The target is the HTH-type transcriptional regulator AlkR from Actinomycetes, possibly a single domain of it.

Target sequence: MSRRSFARHFRSATGTSPHAWLRDQRLSLAEELLETTGLSIEQIATRVGYRHAAILREQFAARRGVSPSAYRRTFRRA

Starting minibinder sequence: MEEFERELKRLIRKYIGNPDGSDEALKDLIKYAEKLKKEYPELKDKLDELVELAKKEKDKDPDGPIFALAVLQYMYVKAKKAAQ

Modelled complex:
Amino acid sequence: MSRRSFARHFRSATGTSPHAWLRDQRLSLAEELLETTGLSIEQIATRVGYRHAAILREQFAARRGVSPSAYRRTFRRA
Amino acid sequence: MEEFERELKRLIRKYIGNPDGSDEALKDLIKYAEKLKKEYPELKDKLDELVELAKKEKDKDPDGPIFALAVLQYMYVKAKKAAQ
Repeated sequence: MSRRSFARHFRSATGTSPHAWLRDQRLSLAEELLETTGLSIEQIATRVGYRHAAILREQFAARRGVSPSAYRRTFRRA
Repeated sequence: MEEFERELKRLIRKYIGNPDGSDEALKDLIKYAEKLKKEYPELKDKLDELVELAKKEKDKDPDGPIFALAVLQYMYVKAKKAAQ
């Protein structure tokens, strides 16, 4: 019944915690959209479940060390 | 069976992008858990437990059904691999 029981089950199945998994999925989808589409940062934020582009920018930078726009530029110059 | 896996992946991505879809995600979880029980009857008890845990987690975290869909996908992949 406890949160420990669900979280243990989730970790056993997926290898991570539920909220860490969700954050990783959102950022991975954002990376894919940055690489493969011309969607604005605002459109991407909405598509992947962030309320504002600022949140995407913060979490993306924390993960990748660069802004979403800078990340996208590296794929335009392949 | 690859269609089932693709449908689950699409549903997970749909609900990741729409955090307000908790009730719909739970309905889809129940629907796809029933489908998986028909294909893999040996999973019935674990799938019933998963659905009950998702209902309780939804009360505490609206993303609970999304997390359960991820577990469902993992269970399907594991069961398919064991059957090959």

All structures and binding changes described here are computed from predicted complexes, and none has been measured.

The first candidate makes the mutation Glu3Arg in helix 1 of the binder, where Glu3 has no lasting contact with the target. As long as Glu3Arg is included, the binder is predicted to track the starting design closely. Arg3 does not reach the target either, which probably explains why reversing the charge matters so little. The starting design remains the reference, the best design so far.

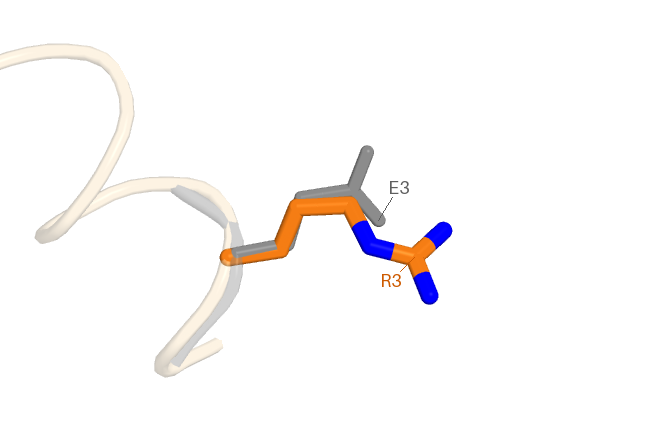
Glu3Arg, with the old binder laid onto the new pose and no target residue near enough to draw; close-ups show old side chains in gray, new ones in orange and target residues in blue. Throughout, dashed lines are the polar contacts of just the one model drawn; the description keeps to bonds found in a majority of the models.

Asp61Glu/Tyr74Ala/Met75Phe changes a binder loop and helix 4. Asp61, in the loop, hydrogen-bonds to the target's His19, Tyr74 rests against the target's Ala13, and Met75 makes no regular contact. This variant is predicted to bind about as strongly as the reference. Glu61 loses the hydrogen bond, Ala74 still meets Ala13, and Phe75 only grazes that residue. Neither the bond nor the tyrosine ring seems essential in this design, although the changes could offset one another. The reference is unchanged.

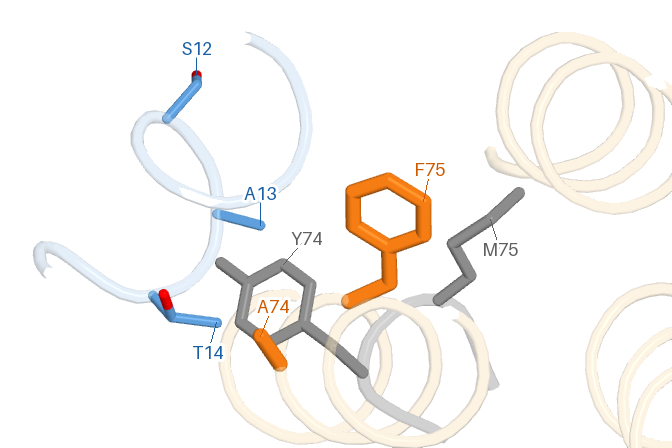
Tyr74Ala and Met75Phe beside the target's Ser12, Ala13 and Thr14.

Ile16Asp replaces a helix 1 residue that lies against the target's Leu22, Gln25 and Arg26. Here the mutation lowers predicted binding. The variant cannot be placed on the target with confidence, so its contacts are unknown. A likely cause is that a short, charged aspartate cannot cover Leu22 as isoleucine does, and is costly to shield from water. Ile16 stays.

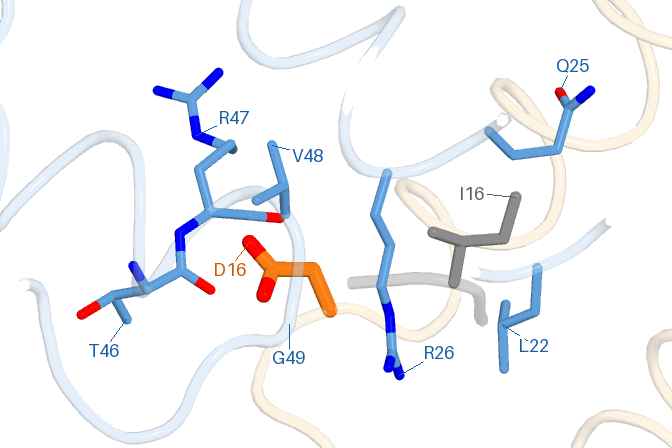
Ile16Asp laid onto the earlier design's pose, with the target's Leu22, Gln25, Arg26 and Thr46 to Gly49.

Next comes Arg13Tyr/Gly17Asn/Ala68Trp. In helix 1, Arg13 forms a salt bridge with the target's Glu32, and Gly17 skims the target from Thr46 to Gly49. Ala68, in helix 4, lightly touches the target's Phe6. With these mutations included, the binder is expected to underperform the reference. No reliable pose emerges. Losing the salt bridge or crowding the space around either small residue could be responsible, but the effects cannot be separated. None of the mutations is kept.

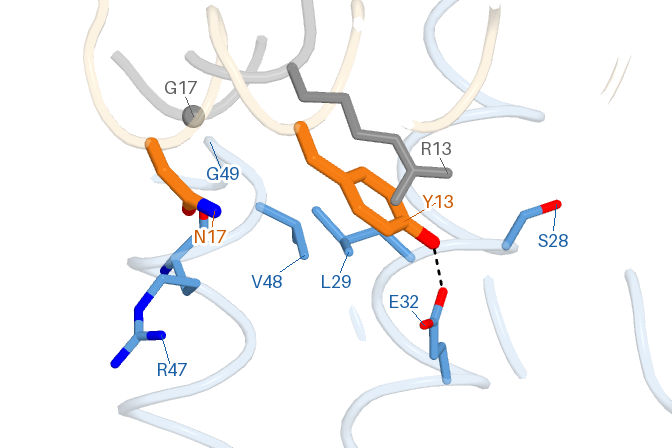
Arg13Tyr and Gly17Asn near the target's Ser28, Leu29, Glu32 and Arg47 to Gly49.

Asp61Ser changes only the loop residue that hydrogen-bonds to the target's His19. The Asp61Ser variant is expected to bind about as strongly as the reference. Ser61 has no persistent contact, while the binder's Leu53 picks up the target's Met1. Both glutamate and serine have now given up the His19 bond without an evident penalty, perhaps because water can satisfy these polar groups nearly as well. The reference keeps Asp61.

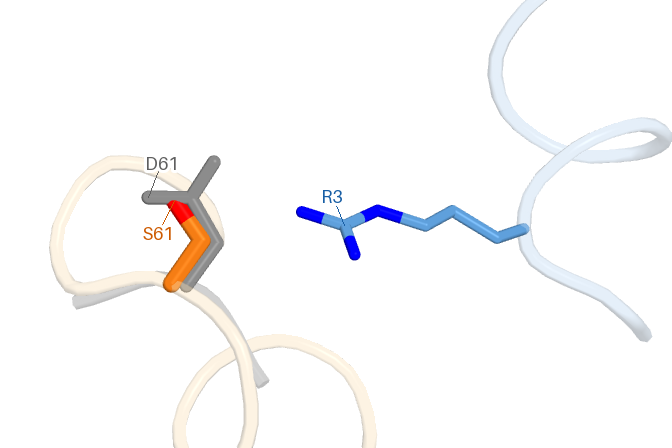
Asp61Ser near the target's Arg3, with the old binder laid onto the new pose.

Ala70Val/Gln73Arg alters helix 4, where Ala70 sits against the target's Phe10 and Trp21 and Gln73 has no regular partner. Here the pair raises predicted binding by a large margin. Val70 meets the same aromatic rings, and Arg73 stays clear of the target. In helix 3, the binder's Glu49 now contacts the target's Met1 and hydrogen-bonds to its backbone, and Leu50 reaches the target's Phe6. Meanwhile Ile16 loses Leu22 and Gln25, and Glu57 leaves Phe6. Valine's extra methyl groups plausibly fill the space by the rings better, though neither mutation is tested alone. This candidate becomes the reference.

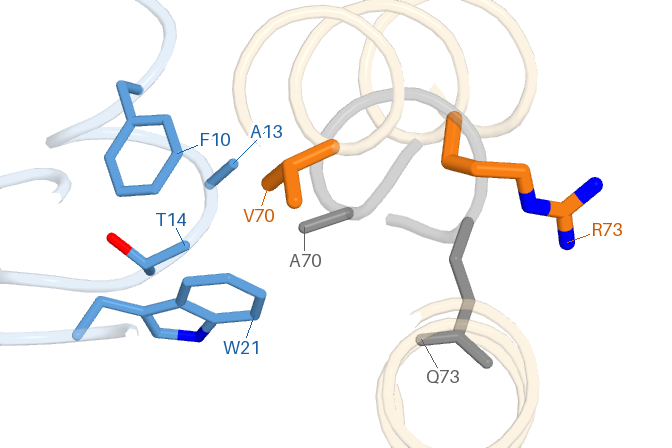
Ala70Val and Gln73Arg with the target's Phe10, Ala13, Thr14 and Trp21.

Lys56Arg/Tyr74Gln is built on that design. Lys56, in helix 3, does not engage the target, while Tyr74 now lies across the target's His9, Ser12 and Ala13. As long as both mutations are included, the model has the binder underperforming the reference. Arg56 brushes the target's Met1, Gln74 retains only Ala13, and the binder's Ile16 gains the target's Trp21, Leu22 and Gln25. The loss of the ring's broad coverage may outweigh those gains. The pair is set aside.

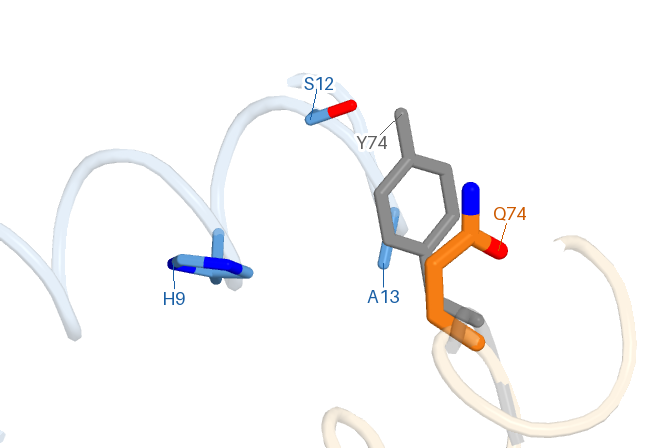
Tyr74Gln beside the target's His9, Ser12 and Ala13.

In Gly17Asp/Phe67Tyr/Lys80Arg, the old Gly17 passes close to the target's Thr46 to Gly49, and Lys80 makes no contact. Phe67, in helix 4, nestles among the target's Phe6, Phe10, Pro18, His19, Trp21 and Leu22. This variant is predicted to bind much less strongly. Asp17 leans on the target's Leu29, and Arg80 remains free. Tyr67 keeps most of the pocket but loses His19, as does the binder's Asp63, while Ile16 gains Trp21 and Gln25. A hydroxyl in a largely nonpolar pocket and a charge beside leucine are both plausible costs, and either could dominate. The reference stands.

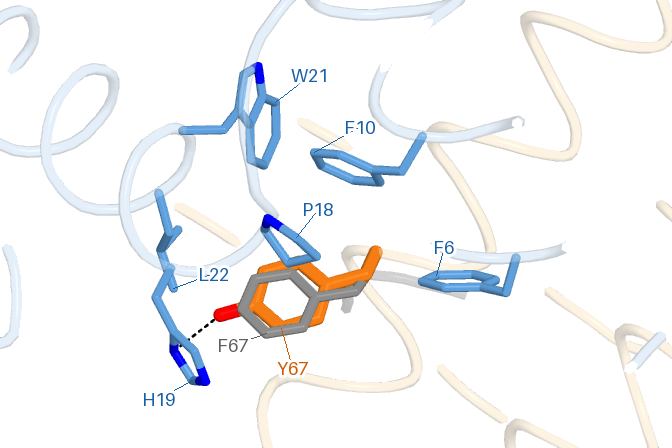
Phe67Tyr among the target's Phe6, Phe10, Pro18, His19, Trp21 and Leu22.

Ile66Leu swaps a helix 4 residue that presses against the target's Trp21. Here the mutation keeps predicted binding steady. Leu66 makes the same contact, which suggests that this side of the tryptophan accepts a nonpolar side chain of that size with either branching pattern. Ile66 is retained.

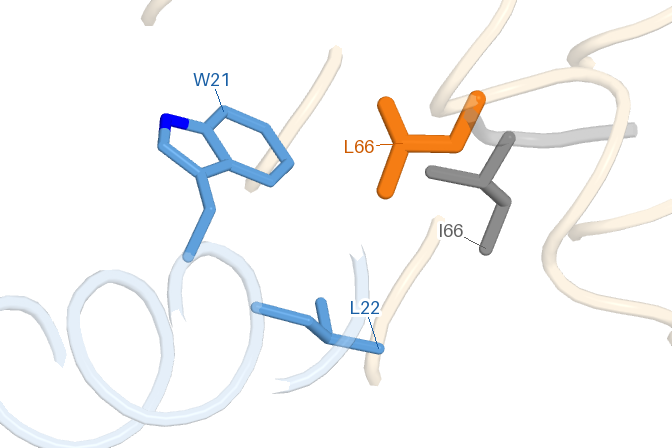
Ile66Leu next to the target's Trp21 and Leu22.

Tyr74Gln is then tried alone, removing the ring that spans the target's His9, Ser12 and Ala13. With Tyr74Gln included, the binder is predicted to fall behind the reference. Gln74 again touches only Ala13, and the binder's Ile16 again gains the target's Trp21, Leu22 and Gln25. This mutation is therefore enough to cause a predicted loss without Lys56Arg, possibly because the tyrosine's reach to His9 and Ser12 is useful in this particular design. It is not adopted here.

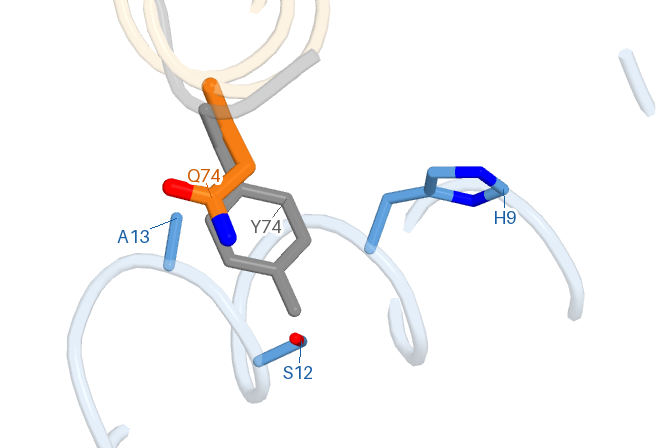
Tyr74Gln as a single mutation, with the target's His9, Ser12 and Ala13.

Glu57Leu changes a helix 3 residue that, in the reference, lies against the target's Arg3 and forms a salt bridge with it. The Glu57Leu variant is expected to bind less strongly. Leu57 contacts the target's Phe6 instead, the binder's Lys60 no longer sits close to the like charge of Arg3, and Ile16 gains Trp21, Leu22 and Gln25. These changes look helpful, so the result suggests that an acidic partner for Arg3 is worth more than extra nonpolar contact here. Glu57 stays.

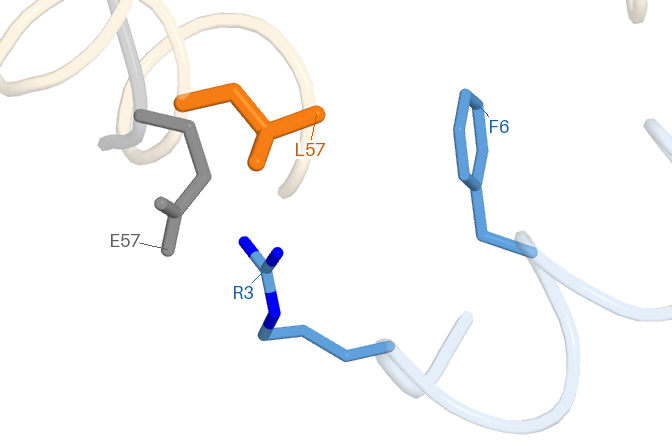
Glu57Leu with the target's Arg3 and Phe6.

Val70Ala/Tyr74Leu/Ala82Lys falls entirely in helix 4. Val70 contacts the target's Phe10 and Trp21, Tyr74 covers His9, Ser12 and Ala13, and Ala82 has no target partner. Here the combination lowers predicted binding sharply. The model finds no trustworthy arrangement of the complex. The drop fits the idea that valine fills useful space at position 70, but the other mutations may contribute. The reference is kept.

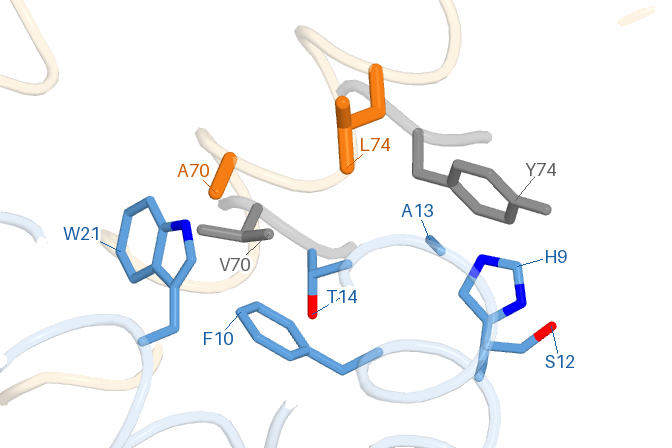
Val70Ala and Tyr74Leu with the target's His9, Phe10, Ser12, Ala13, Thr14 and Trp21.

Leu8Ala/Leu53Lys/Asp63His touches binder helices 1, 3 and 4. Leu8 has no consistent target contact, Leu53 rests on the target's Phe6, and Asp63 lies against His19 and Leu22. As long as these mutations are included, the binder is expected to trail the reference badly. Its pose is too uncertain to give contacts. Lysine may be a poor neighbor for Phe6, histidine may not fit where aspartate does, and shrinking Leu8 may loosen the binder's own fold. No single cause can be assigned, and all three are dropped.

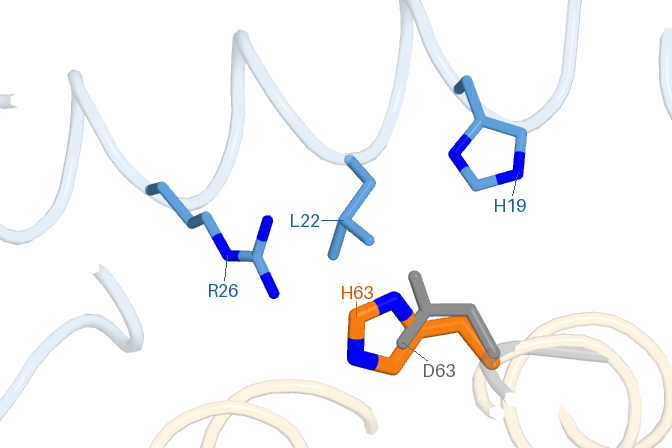
Asp63His laid onto the earlier design's pose, with the target's His19, Leu22 and Arg26.

Glu2Asp/Lys56Arg/Gly64Gln changes residues near the binder's N-terminus, in helix 3 and in helix 4, none of which holds a contact with the target. This variant is predicted to bind more strongly. Asp2 stays off the interface, Arg56 hydrogen-bonds to the backbone of the target's Met1, and Gln64 just reaches Phe6. The binder's Leu53 gains contact with Met1, while Glu49 gives up its hydrogen bond there. Replacing glycine may also stabilize helix 4, but the contacts do not single out a cause. The candidate becomes the reference with all three mutations.

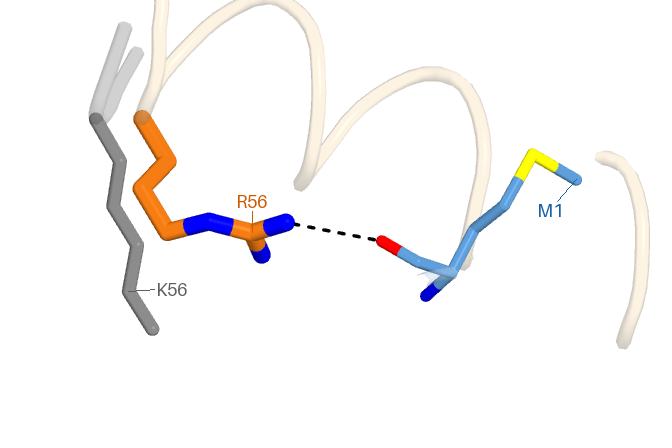
Lys56Arg beside the target's Met1.

Lys46Trp/Asp63Tyr/Phe67Ile follows. Lys46, in helix 3, only grazes the target's Met1, Asp63 meets His19 and Leu22, and Phe67 occupies the pocket lined by Phe6, Phe10, Pro18, His19, Trp21 and Leu22. Here the mutations greatly lower modelled binding. Trp46 contacts Met1 and hydrogen-bonds to the target's His9, and Tyr63 lies against Leu22 and hydrogen-bonds to Arg26. However, Ile67 loses His19 and Trp21, and the contacts of helix 1 are reshuffled. One reading is that new bonds at the edges cannot make up for an underfilled central pocket, although Phe67Ile is not isolated. The reference does not change.

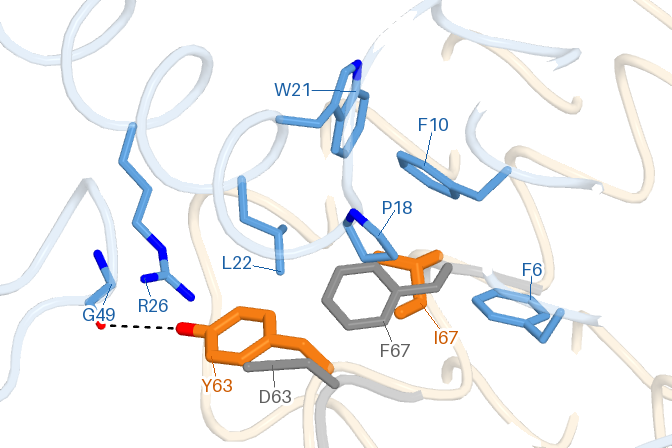
Phe67Ile and Asp63Tyr with the target's Phe6, Phe10, Pro18, Trp21, Leu22, Arg26 and Gly49.

Arg56Lys reverts the residue that hydrogen-bonds to the backbone of the target's Met1. With Arg56Lys included, the binder is predicted to stay level with the reference. Lys56 makes no lasting contact and the binder's Leu53 loses Met1, but Glu49 recovers its bond to that backbone. The two arrangements seem interchangeable, which points to Gly64Gln, Glu2Asp or both as the source of the earlier gain. Arg56 remains in the reference.

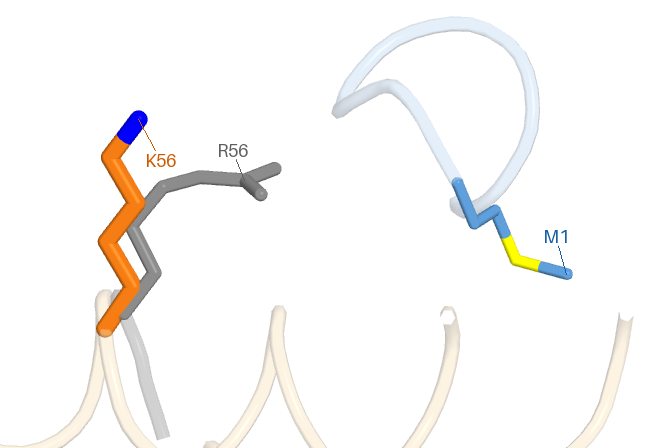
Arg56Lys beside the target's Met1.

Tyr74Gln is tried on the current reference, where Tyr74 contacts the target's Ser12 and Ala13 but no longer His9. The Tyr74Gln variant is expected to bind more strongly. Gln74 touches only Ala13. In helix 1, Ile16 gains the target's Trp21, Leu22 and Gln25 and stops leaning on Arg26, while Leu8 loses Trp21 and Ile12 loses Gln25. Ile16 made the same gains when this mutation fared worse, so they do not explain the reversal. With Asp2 and Gln64 present, the tyrosine covers less of the target and may simply be cheaper to give up. This candidate becomes the reference.

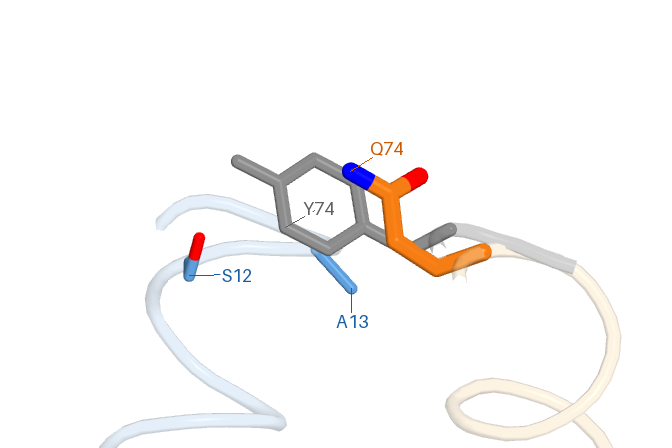
Tyr74Gln with the target's Ser12 and Ala13.

Ile16Glu replaces the residue now lying against the target's Trp21, Leu22 and Gln25, with its backbone hydrogen-bonded to Arg26. Here the mutation causes a large fall in predicted binding. Glu16 keeps Leu22, Gln25 and the backbone bond, but loses Trp21 and forms no salt bridge with Arg26. As with aspartate, the likely problem is a charge on a patch that suits a nonpolar side chain. Ile16 is kept.

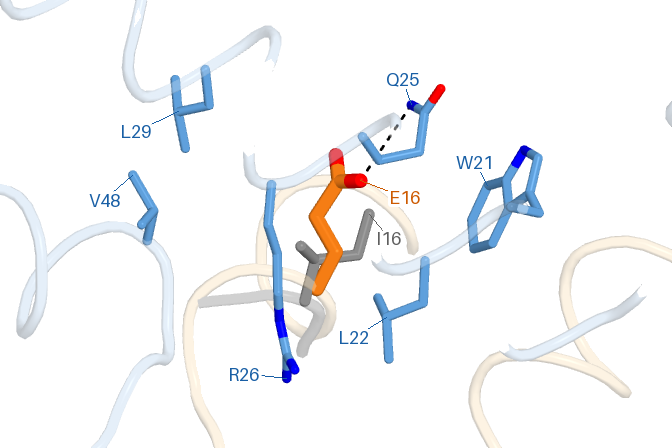
Ile16Glu with the target's Trp21, Leu22, Gln25, Arg26, Leu29 and Val48.

The best design overall carries Glu2Asp/Lys56Arg/Gly64Gln/Ala70Val/Gln73Arg/Tyr74Gln. It is predicted to bind far better than the starting design, and its interface is modelled with confidence.

Final sequence: MDEFERELKRLIRKYIGNPDGSDEALKDLIKYAEKLKKEYPELKDKLDELVELAKREKDKDPDQPIFALVVLRQMYVKAKKAAQ

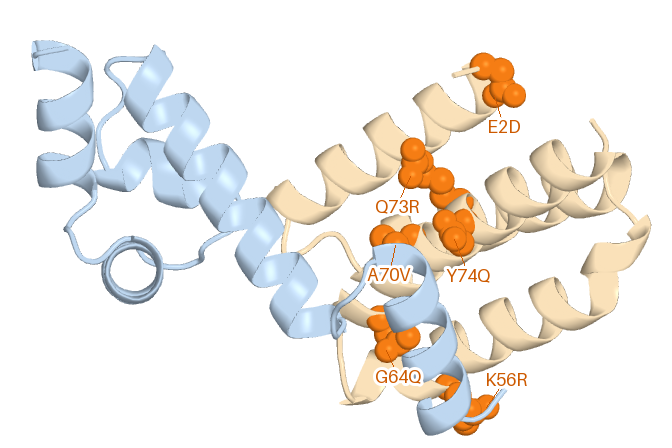
The whole final complex, with the target in pale blue, the binder in pale orange and the side chains that differ from the start as orange spheres.

The predictions favor a nonpolar core against the target's Phe6, Phe10, Trp21 and Leu22. On the binder, that means phenylalanine in the pocket at 67, valine at 70 (which arrived together with Arg73), isoleucine at 16, and isoleucine or leucine at 66. Ile12 adds cover on Trp21, and Leu50, Leu53 and Val71 surround Phe6. Around this core, the model prefers glutamate to leucine at 57, facing the target's Arg3, and favors Gln64 and Asp2 taken together. Position 56 accepts lysine or arginine, the hydrogen bond from 61 appears dispensable, and the choice between tyrosine and glutamine at 74 depends on the rest of the design.

The clearest things to avoid are an acidic side chain at binder position 16 and the loss of the acid at 57. Replacing Gly17, Leu53, Asp63 or Phe67 also accompanies predicted losses, though only in combination with other mutations. Added contacts at the edges are not enough to improve predicted binding in candidates that also disturb the core.